Scientist: Which surface of the target does the binder cover?

Colleague: A mostly helical patch, with an adjoining strand and loop, on a response regulatory domain-containing protein from Donghicola. The binder is a nanobody. All structures and binding outcomes here come from computation, not measurement.

Scientist: Here are the sequences, numbered sequentially along each chain rather than by an antibody scheme.

Target: MTDQKTLRVLIVEDEPIVAMDLAEMVEGWGHNVVGPASKRANGVALAESEDIDFAILDVNLGRGETSEAIAAALRARGIRFMFLSAHKAAAIDFCMGEDVMQKPVIVSQLETRLQDFADTTFSQQAI

Starting nanobody: QVQLQESGGGLVQPGGSLRLSCTASESIIRNYAMGWYRQISGKERELVARIAAKTPLTDYSDSVKGRFTITRDNTKNTVYLQMNSLKRGDTAVYYCNARRYRGSERIDIWGQGTQVTVSS

Folding the sequences together gives this model.
């Protein structure tokens, strides 16, 4: 019966049905959703102000906006995150070695990546 | 036994209103995304509206936007679908759904359905 960490997970996604599906997944796994945010400005505000353990960022937010500024804000606070992209990681010019998941999202793959993040955090803290 | 209990269906004239209710356990209402789906005779079941478990997110099919509203009342353990400006094309069996992810498995709980008939 080791500790179970409830993660605070920021979701940034401009399509409402995708944001809903991501929120349902994250909540179903026992975590809390921050946001979700659909636009760059709101995403940056949340990334700068909220307690966040991990973030899931869509690369493109529509209307010429990307998640680049949001990623920068998260990096400035040392918050780990992953990108969701219709394209391969090499096509994301502001990706700096962060994890990338190609759309469409596969539920078991997202679950595994969140669990791996949680397990790494517990290992570092428990020892 | 019965995990989702629907009520409020019936016969209504075009332009009228109905409110569907879906009552479930406190655990379901608080922890599951809830939704309404409908099956028009001869067609596959289709989404009408969904509401997230904890985040303030809703989603509607294009055919009902502006006319239907989904709400959750945790104090009454009930999800409502307010249906206004009803059209003959809204005639269907309406099903309540509760949905949650457990691991990679999507769990769906379905009600028995309630008939809505829009007829002059």
């Amino acid at each position: 019966m080791t500790d179970q960490k409830t993660l605070r997970v920021l979701i940034v996604e401009d399509e409402p049905i995708v944001a809903m599906d991501l929120a349902e997944m994250v909540e179903g796994w026992g975590h809390n959703v921050v946001g979700p945010a659909s636009k760059r400005a709101n995403g940056v505000a949340l990334a700068e102000s909220e307690d966040i353990d991990f973030a899931i960022l869509d690369v493109n937010l529509g209307r010429g906006e990307t998640s680049e500024a949001i990623a920068a804000a998260l990096r400035a606070r040392g918050i780990r995150f992953m990108f969701l992209s219709a394209h391969k990681a090499a096509a994301i010019d502001f990706c700096m070695g962060e994890d990338v998941m190609q759309k469409p999202v596969i539920v078991s793959q997202l679950e595994t990546r969140l669990q791996d993040f949680a397990d790494t955090t517990f290992s570092q803290q428990a020892i | 036994q019965v995990q989702l209990q629907e009520s409020g269906g019936g016969l209504v004239q075009p332009g009228g209103s109905l409110r569907l209710s879906c009552t479930a356990s406190e655990s379901i209402i608080r922890n599951y995304a809830m939704g309404w789906y409908r099956q028009i005779s001869g067609k596959e079941r289709e989404l009408v509206a969904r509401i997230a478990a904890k985040t303030p997110l809703t989603d509607y099919s294009d055919s009902v936007k502006g006319r239907f509203t989904i709400t959750r009342d945790n104090t009454k353990n009930t999800v409502y679908l307010q249906m206004n400006s009803l059209k003959r094309g809204d005639t269907a069996v309406y099903y309540c759904n509760a949905r949650r992810y457990r691991g990679s498995e999507r769990i769906d709980i379905w009600g028995q359905g309630t008939q809505v008939t829009v007829s002059s």

What does the first round do, with the binder substitutions Y32→H in CDR1 and T55→I and P56→D in CDR2?

Colleague: It is expected to make little difference, so the start remains the parent sequence. Positions 32 and 56 make no lasting target contact before or after. I55 keeps threonine's contact with target V33 and trades a backbone hydrogen bond to E27 for packing against A23 and P36.

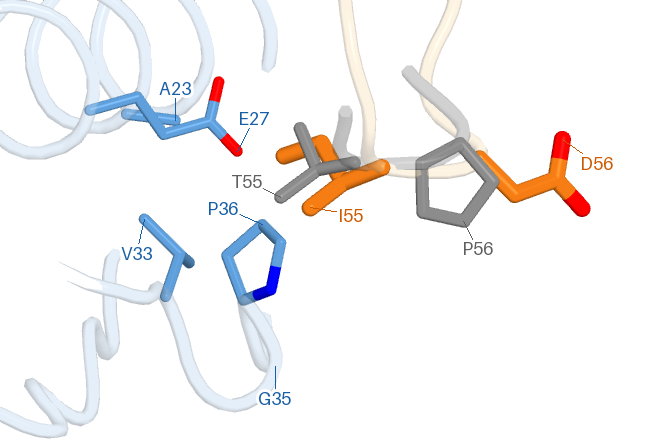
T55→I and P56→D near target E27, V33 and P36, with old side chains gray, new ones orange and target residues blue. Each close-up shows one of several predicted models, with close polar atoms joined by dashes; the description keeps to bonds found in a majority of the models.

Scientist: And T55→V alone?

Colleague: That is expected to help, and it becomes the parent sequence. Valine also gives up the bond to target E27, but lies against both V33 and P36. Replacing a hydroxyl with a methyl probably suits this nonpolar patch.

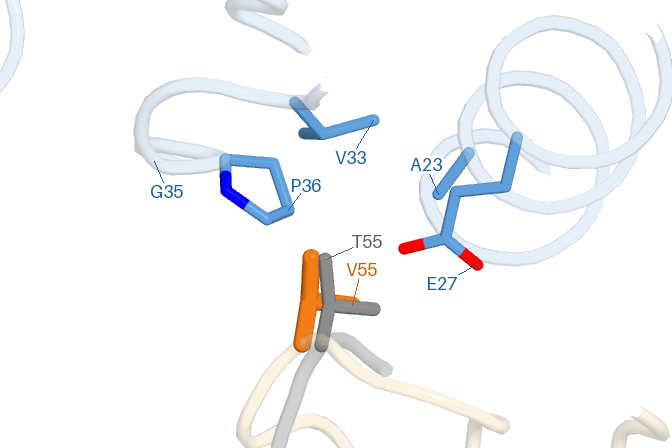
T55→V beside target E27, V33 and P36.

Scientist: What about G103→N in CDR3?

Colleague: It is expected to hurt, so G103 stays. The backbone hydrogen bond to target W29 survives, and binder S104 even adds a hydrogen bond to E111. The contacts leave the loss unexplained.

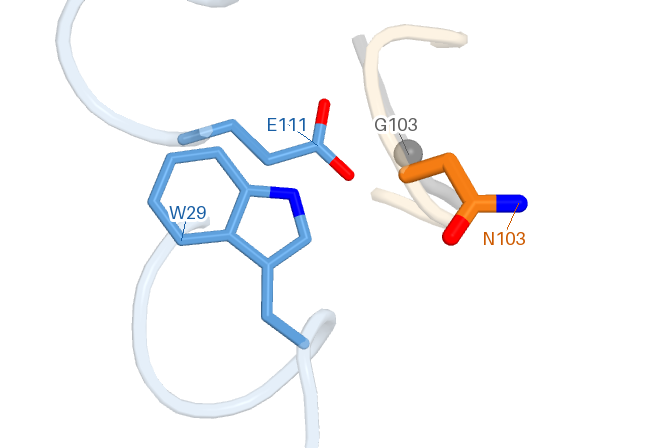
G103→N with target W29 and E111.

Scientist: How does R100→L fare in the same loop?

Colleague: This too is expected to hurt, and is dropped. Arginine only grazes target G28, and leucine has no stable contact. Perhaps the positive charge matters near this acidic surface.

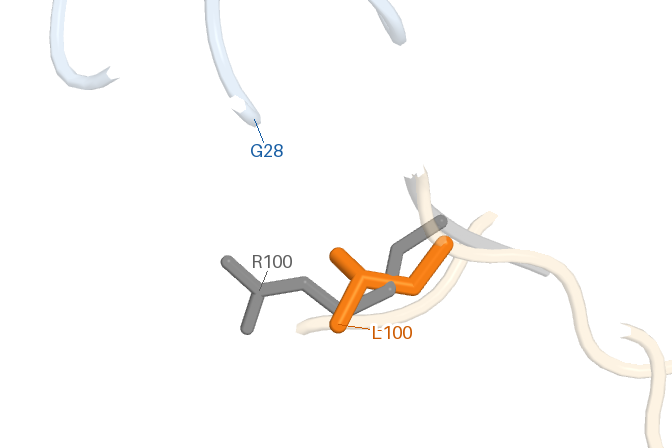
R100→L near target G28.

Scientist: Back in CDR2, what does L57→F do?

Colleague: No real change is expected, and the parent sequence stands. The ring keeps leucine's contacts with target A19, M20 and P36 and reaches P16, but binder V55 loses P36. Gain and loss may cancel.

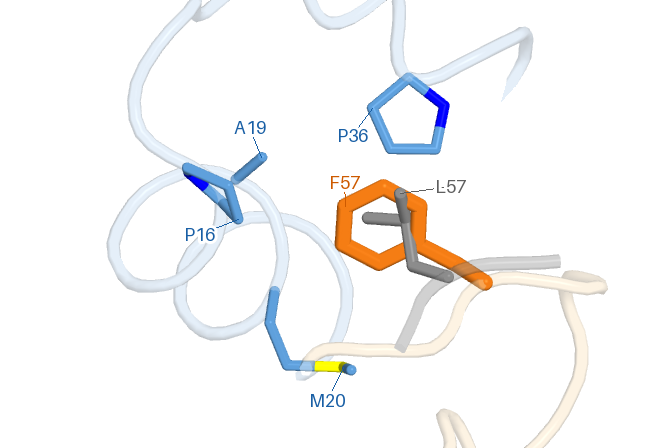
L57→F among target P16, A19, M20 and P36.

Scientist: And A52→P, also in CDR2?

Colleague: Proline is expected to hurt, so alanine stays. It rests against target M20, which alanine only brushes, but binder L57 loses A19. Its rigid ring may distort the loop.

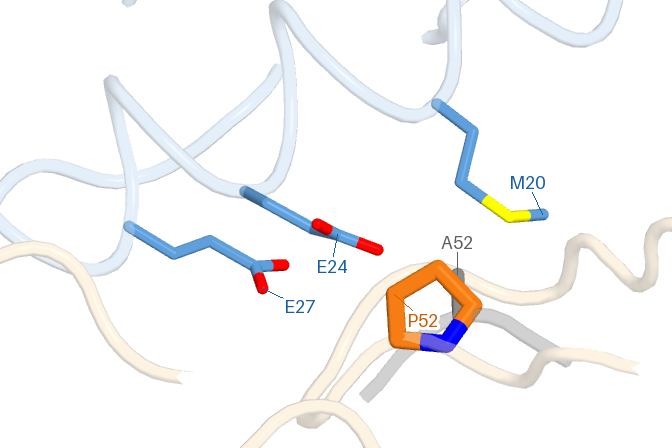
A52→P near target M20, E24 and E27.

Scientist: What if R50→K in CDR2 joins R99→M and Y101→H in CDR3?

Colleague: The trio is expected to hurt badly and is discarded. Position 50 still touches target M20, but its salt bridge moves from E24 to D21. M99 merely touches E24, where arginine paired with both acids. H101 retains M25 but loses tyrosine's contacts with E24 and V107. Lost charge pairing and lost packing could both contribute.

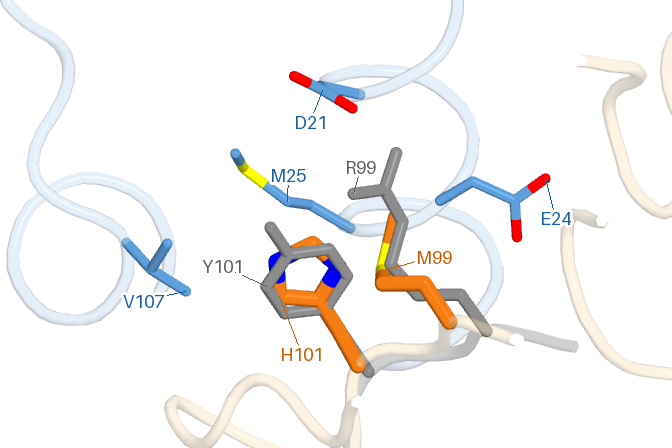
Y101→H and R99→M with target D21, E24, M25 and V107.

Scientist: How about L57→K?

Colleague: Lysine is expected to hurt, so L57 remains. It still lies along target M20 and P36 but loses A19. A charged tip probably fits poorly where leucine and phenylalanine offer only hydrocarbon.

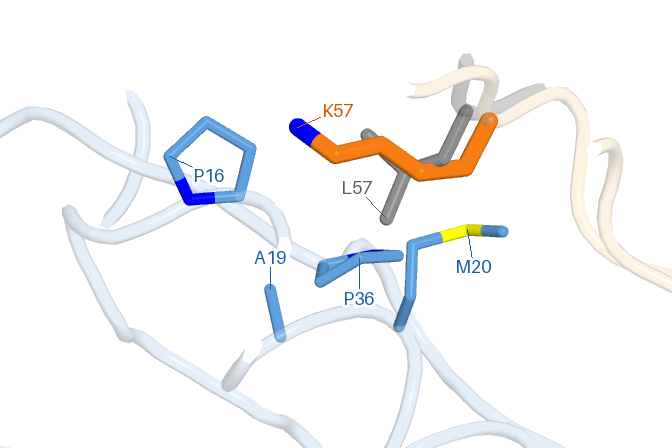
L57→K among target P16, A19, M20 and P36.

Scientist: Next, K54→R and L57→G in CDR2, with Y101→R?

Colleague: That round is expected to hurt greatly and is set aside. No reliable binding arrangement emerges, so the new contacts are unknown. In the parent sequence, K54 touches target E27, while L57 and Y101 cover nonpolar patches around M20 and M25. Disturbing both patches may be too much.

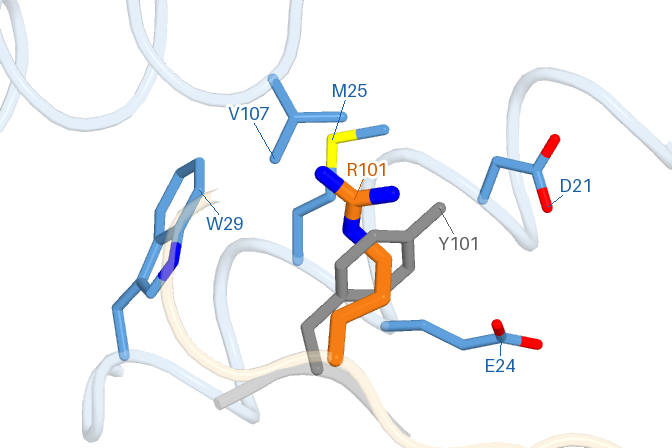
Y101→R, laid onto the earlier design's pose, with target D21, E24, M25 and V107.

Scientist: What of A33→L in CDR1, D59→E just past the CDR2 tip, and R99→Y?

Colleague: They are expected to hurt severely and are not kept. Again the binder cannot be placed with confidence. Before, A33 touches target E24, D59 touches P16, and R99 pairs with D21 and E24. Crowding or lost charge pairing is plausible, but no substitution can be singled out.

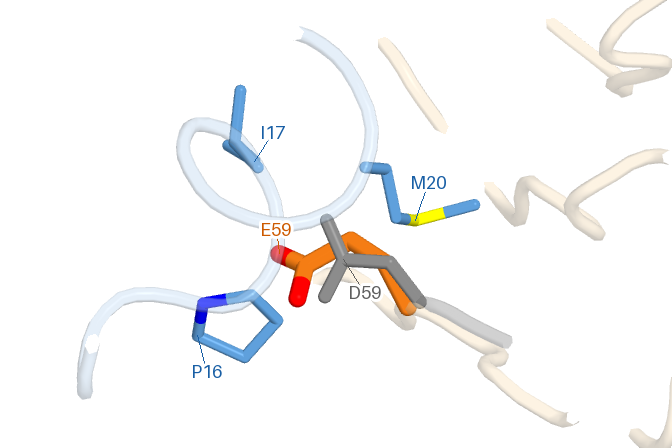
D59→E near target P16, I17 and M20.

Scientist: And R50→I, A52→F and R99→N?

Colleague: This set is expected to hurt heavily, leaving the parent sequence unchanged. Its docking is also uncertain. It removes both arginines that pair with target E24 and puts a large ring where alanine skims M20, and either could matter.

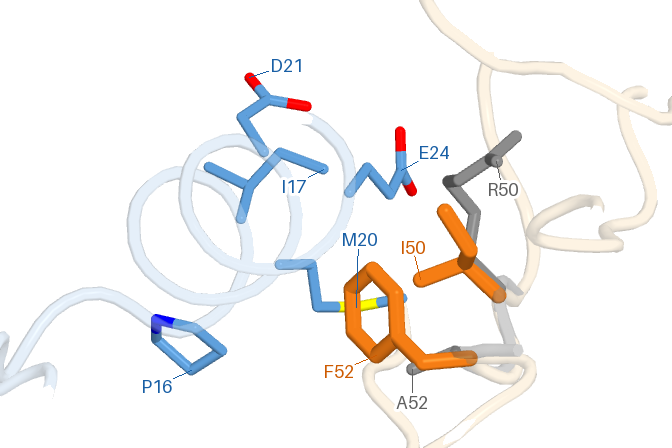
A52→F and R50→I, laid onto the earlier design's pose, with target M20, D21 and E24.

Scientist: What does A33→N do by itself?

Colleague: It is expected to hurt a great deal, so A33 stays. Asparagine keeps the contact with target E24 and adds M20, but binder R50 loses its salt bridge to E24, and S104 its backbone bond to E111. The larger side chain seems to crowd out a valuable charge pair.

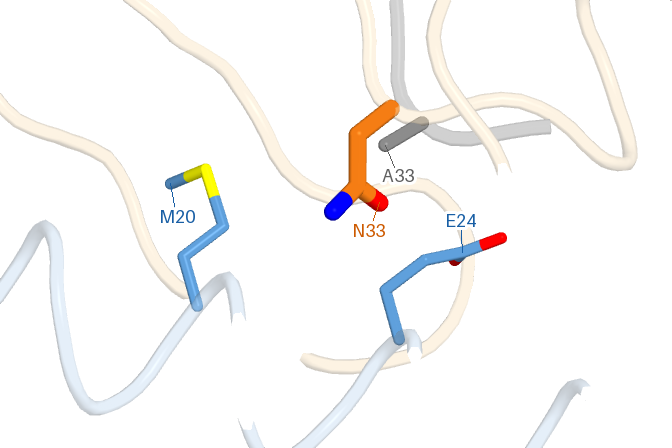
A33→N beside target M20 and E24.

Scientist: What about V55→I, L57→F and D59→S together?

Colleague: They are expected to help greatly, and all three enter the parent sequence. I55 keeps target V33 and P36 and restores the backbone bond to E27. F57 covers A19, M20 and P36, as leucine does. S59 touches P16, I17 and M20, where aspartate reaches only P16. Binder A53 and K54 also gain backbone bonds to E27, and framework L47 meets I17. CDR2 appears to seat more snugly, though this round cannot apportion the credit.

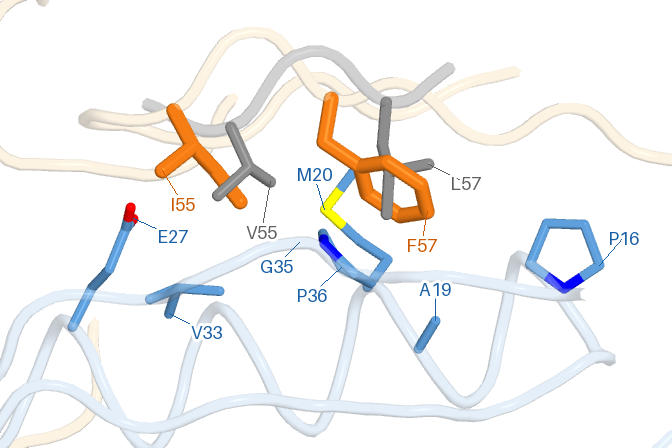
V55→I and L57→F with target A19, M20, E27, V33 and P36.

Scientist: What happens on reverting just S59→D?

Colleague: The reversal is expected to hurt, so serine stays and evidently supplies part of the gain. Aspartate keeps only target P16, while binder L47 loses I17, A52 loses M20, and A53 loses its bond to E27. A small neutral residue probably approaches this nonpolar spot more easily than a carboxylate.

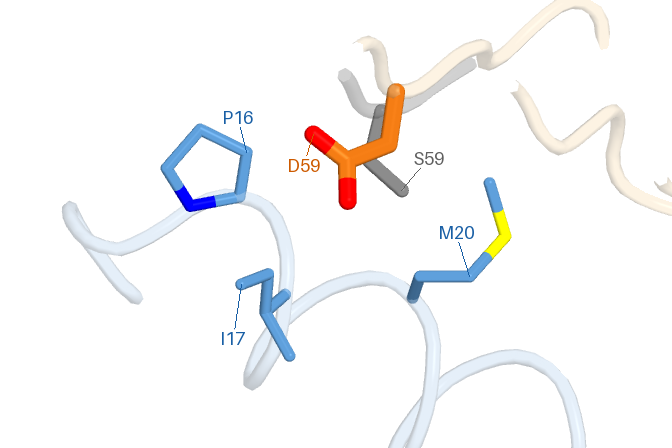
S59→D near target P16, I17 and M20.

Scientist: And I55→F?

Colleague: Phenylalanine is expected to hurt considerably and is not adopted. It touches more of the target, with A23 and E27 alongside V33 and P36, yet positions 53 and 55 both lose their backbone bonds to E27. The ring may wedge the loop away.

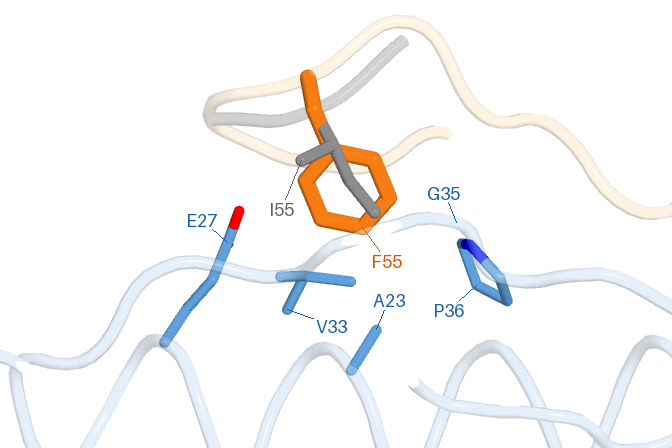
I55→F among target A23, E27, V33 and P36.

Scientist: How do R50→H, I55→E and T58→R fare, all in CDR2?

Colleague: They are expected to hurt substantially, and the parent sequence holds. H50 still touches target M20 but has only a hydrogen bond to E24 in place of a salt bridge. E55 keeps the backbone bond to E27 but leaves V33 and P36. R58 loses threonine's faint contact with M20. The first two changes look costly, but neither is isolated.

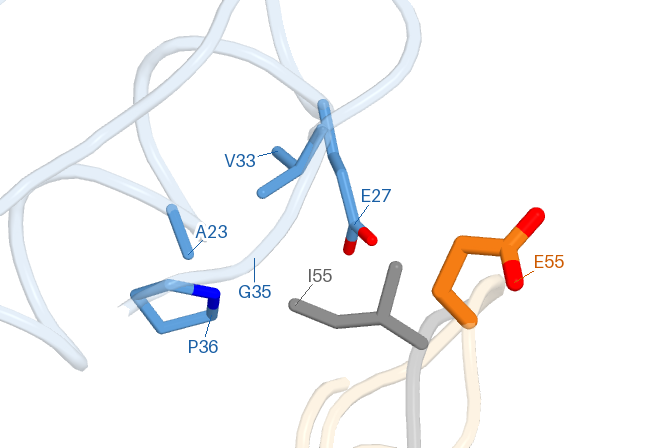
I55→E near target E27, V33 and P36.

Scientist: And I55→K alone?

Colleague: It is expected to hurt sharply, so I55 stays. Lysine hydrogen-bonds to the backbone of target V33 and G35, but gives up the packing against V33 and P36 and the bond to E27. Polar contacts apparently cannot replace a compact nonpolar fit here.

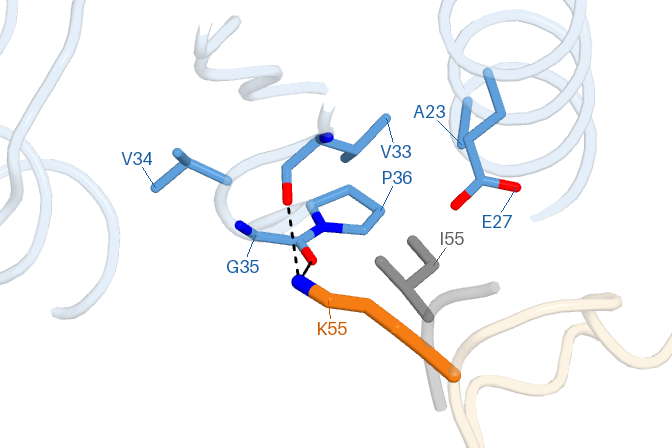
I55→K with target E27, V33, G35 and P36.

Scientist: Which design is best overall?

Colleague: The one carrying T55→I, L57→F and D59→S relative to the start. It is predicted to bind far better, with a confidently modelled interface.

Final nanobody: QVQLQESGGGLVQPGGSLRLSCTASESIIRNYAMGWYRQISGKERELVARIAAKIPFTSYSDSVKGRFTITRDNTKNTVYLQMNSLKRGDTAVYYCNARRYRGSERIDIWGQGTQVTVSS

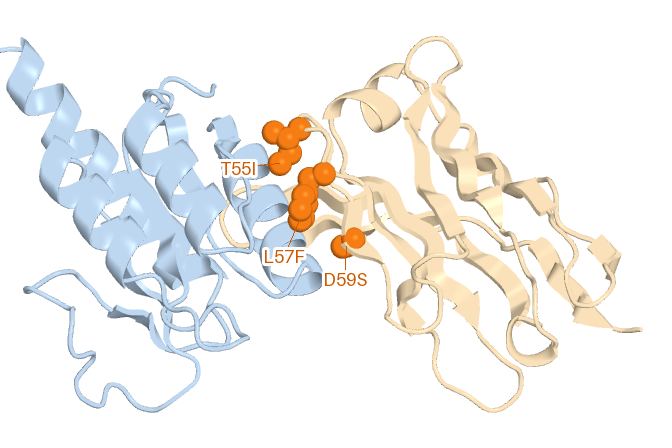
The final complex, with the target pale blue, the binder pale orange and side chains that differ from the start as orange spheres.

Scientist: So what does this target want from a binder?

Colleague: The predictions favor a close-fitting CDR2. That means a compact, branched nonpolar residue at 55 against target V33 and P36, leucine or phenylalanine at 57 over A19 and M20, and a small neutral serine at 59 beside P16 and I17. The backbone from 53 to 55 should be free to hydrogen-bond to target E27.

They also favor keeping binder R50 paired with target E24, small alanines at 33 and 52, glycine at 103 by W29, and R100. Y101, over M25 and V107, and R99 look worth keeping too, though they, like R50, change only in combinations. They disfavor lysine at 55 or 57, aspartate at 59, and added bulk such as N33 or F55, even when it brings more contacts.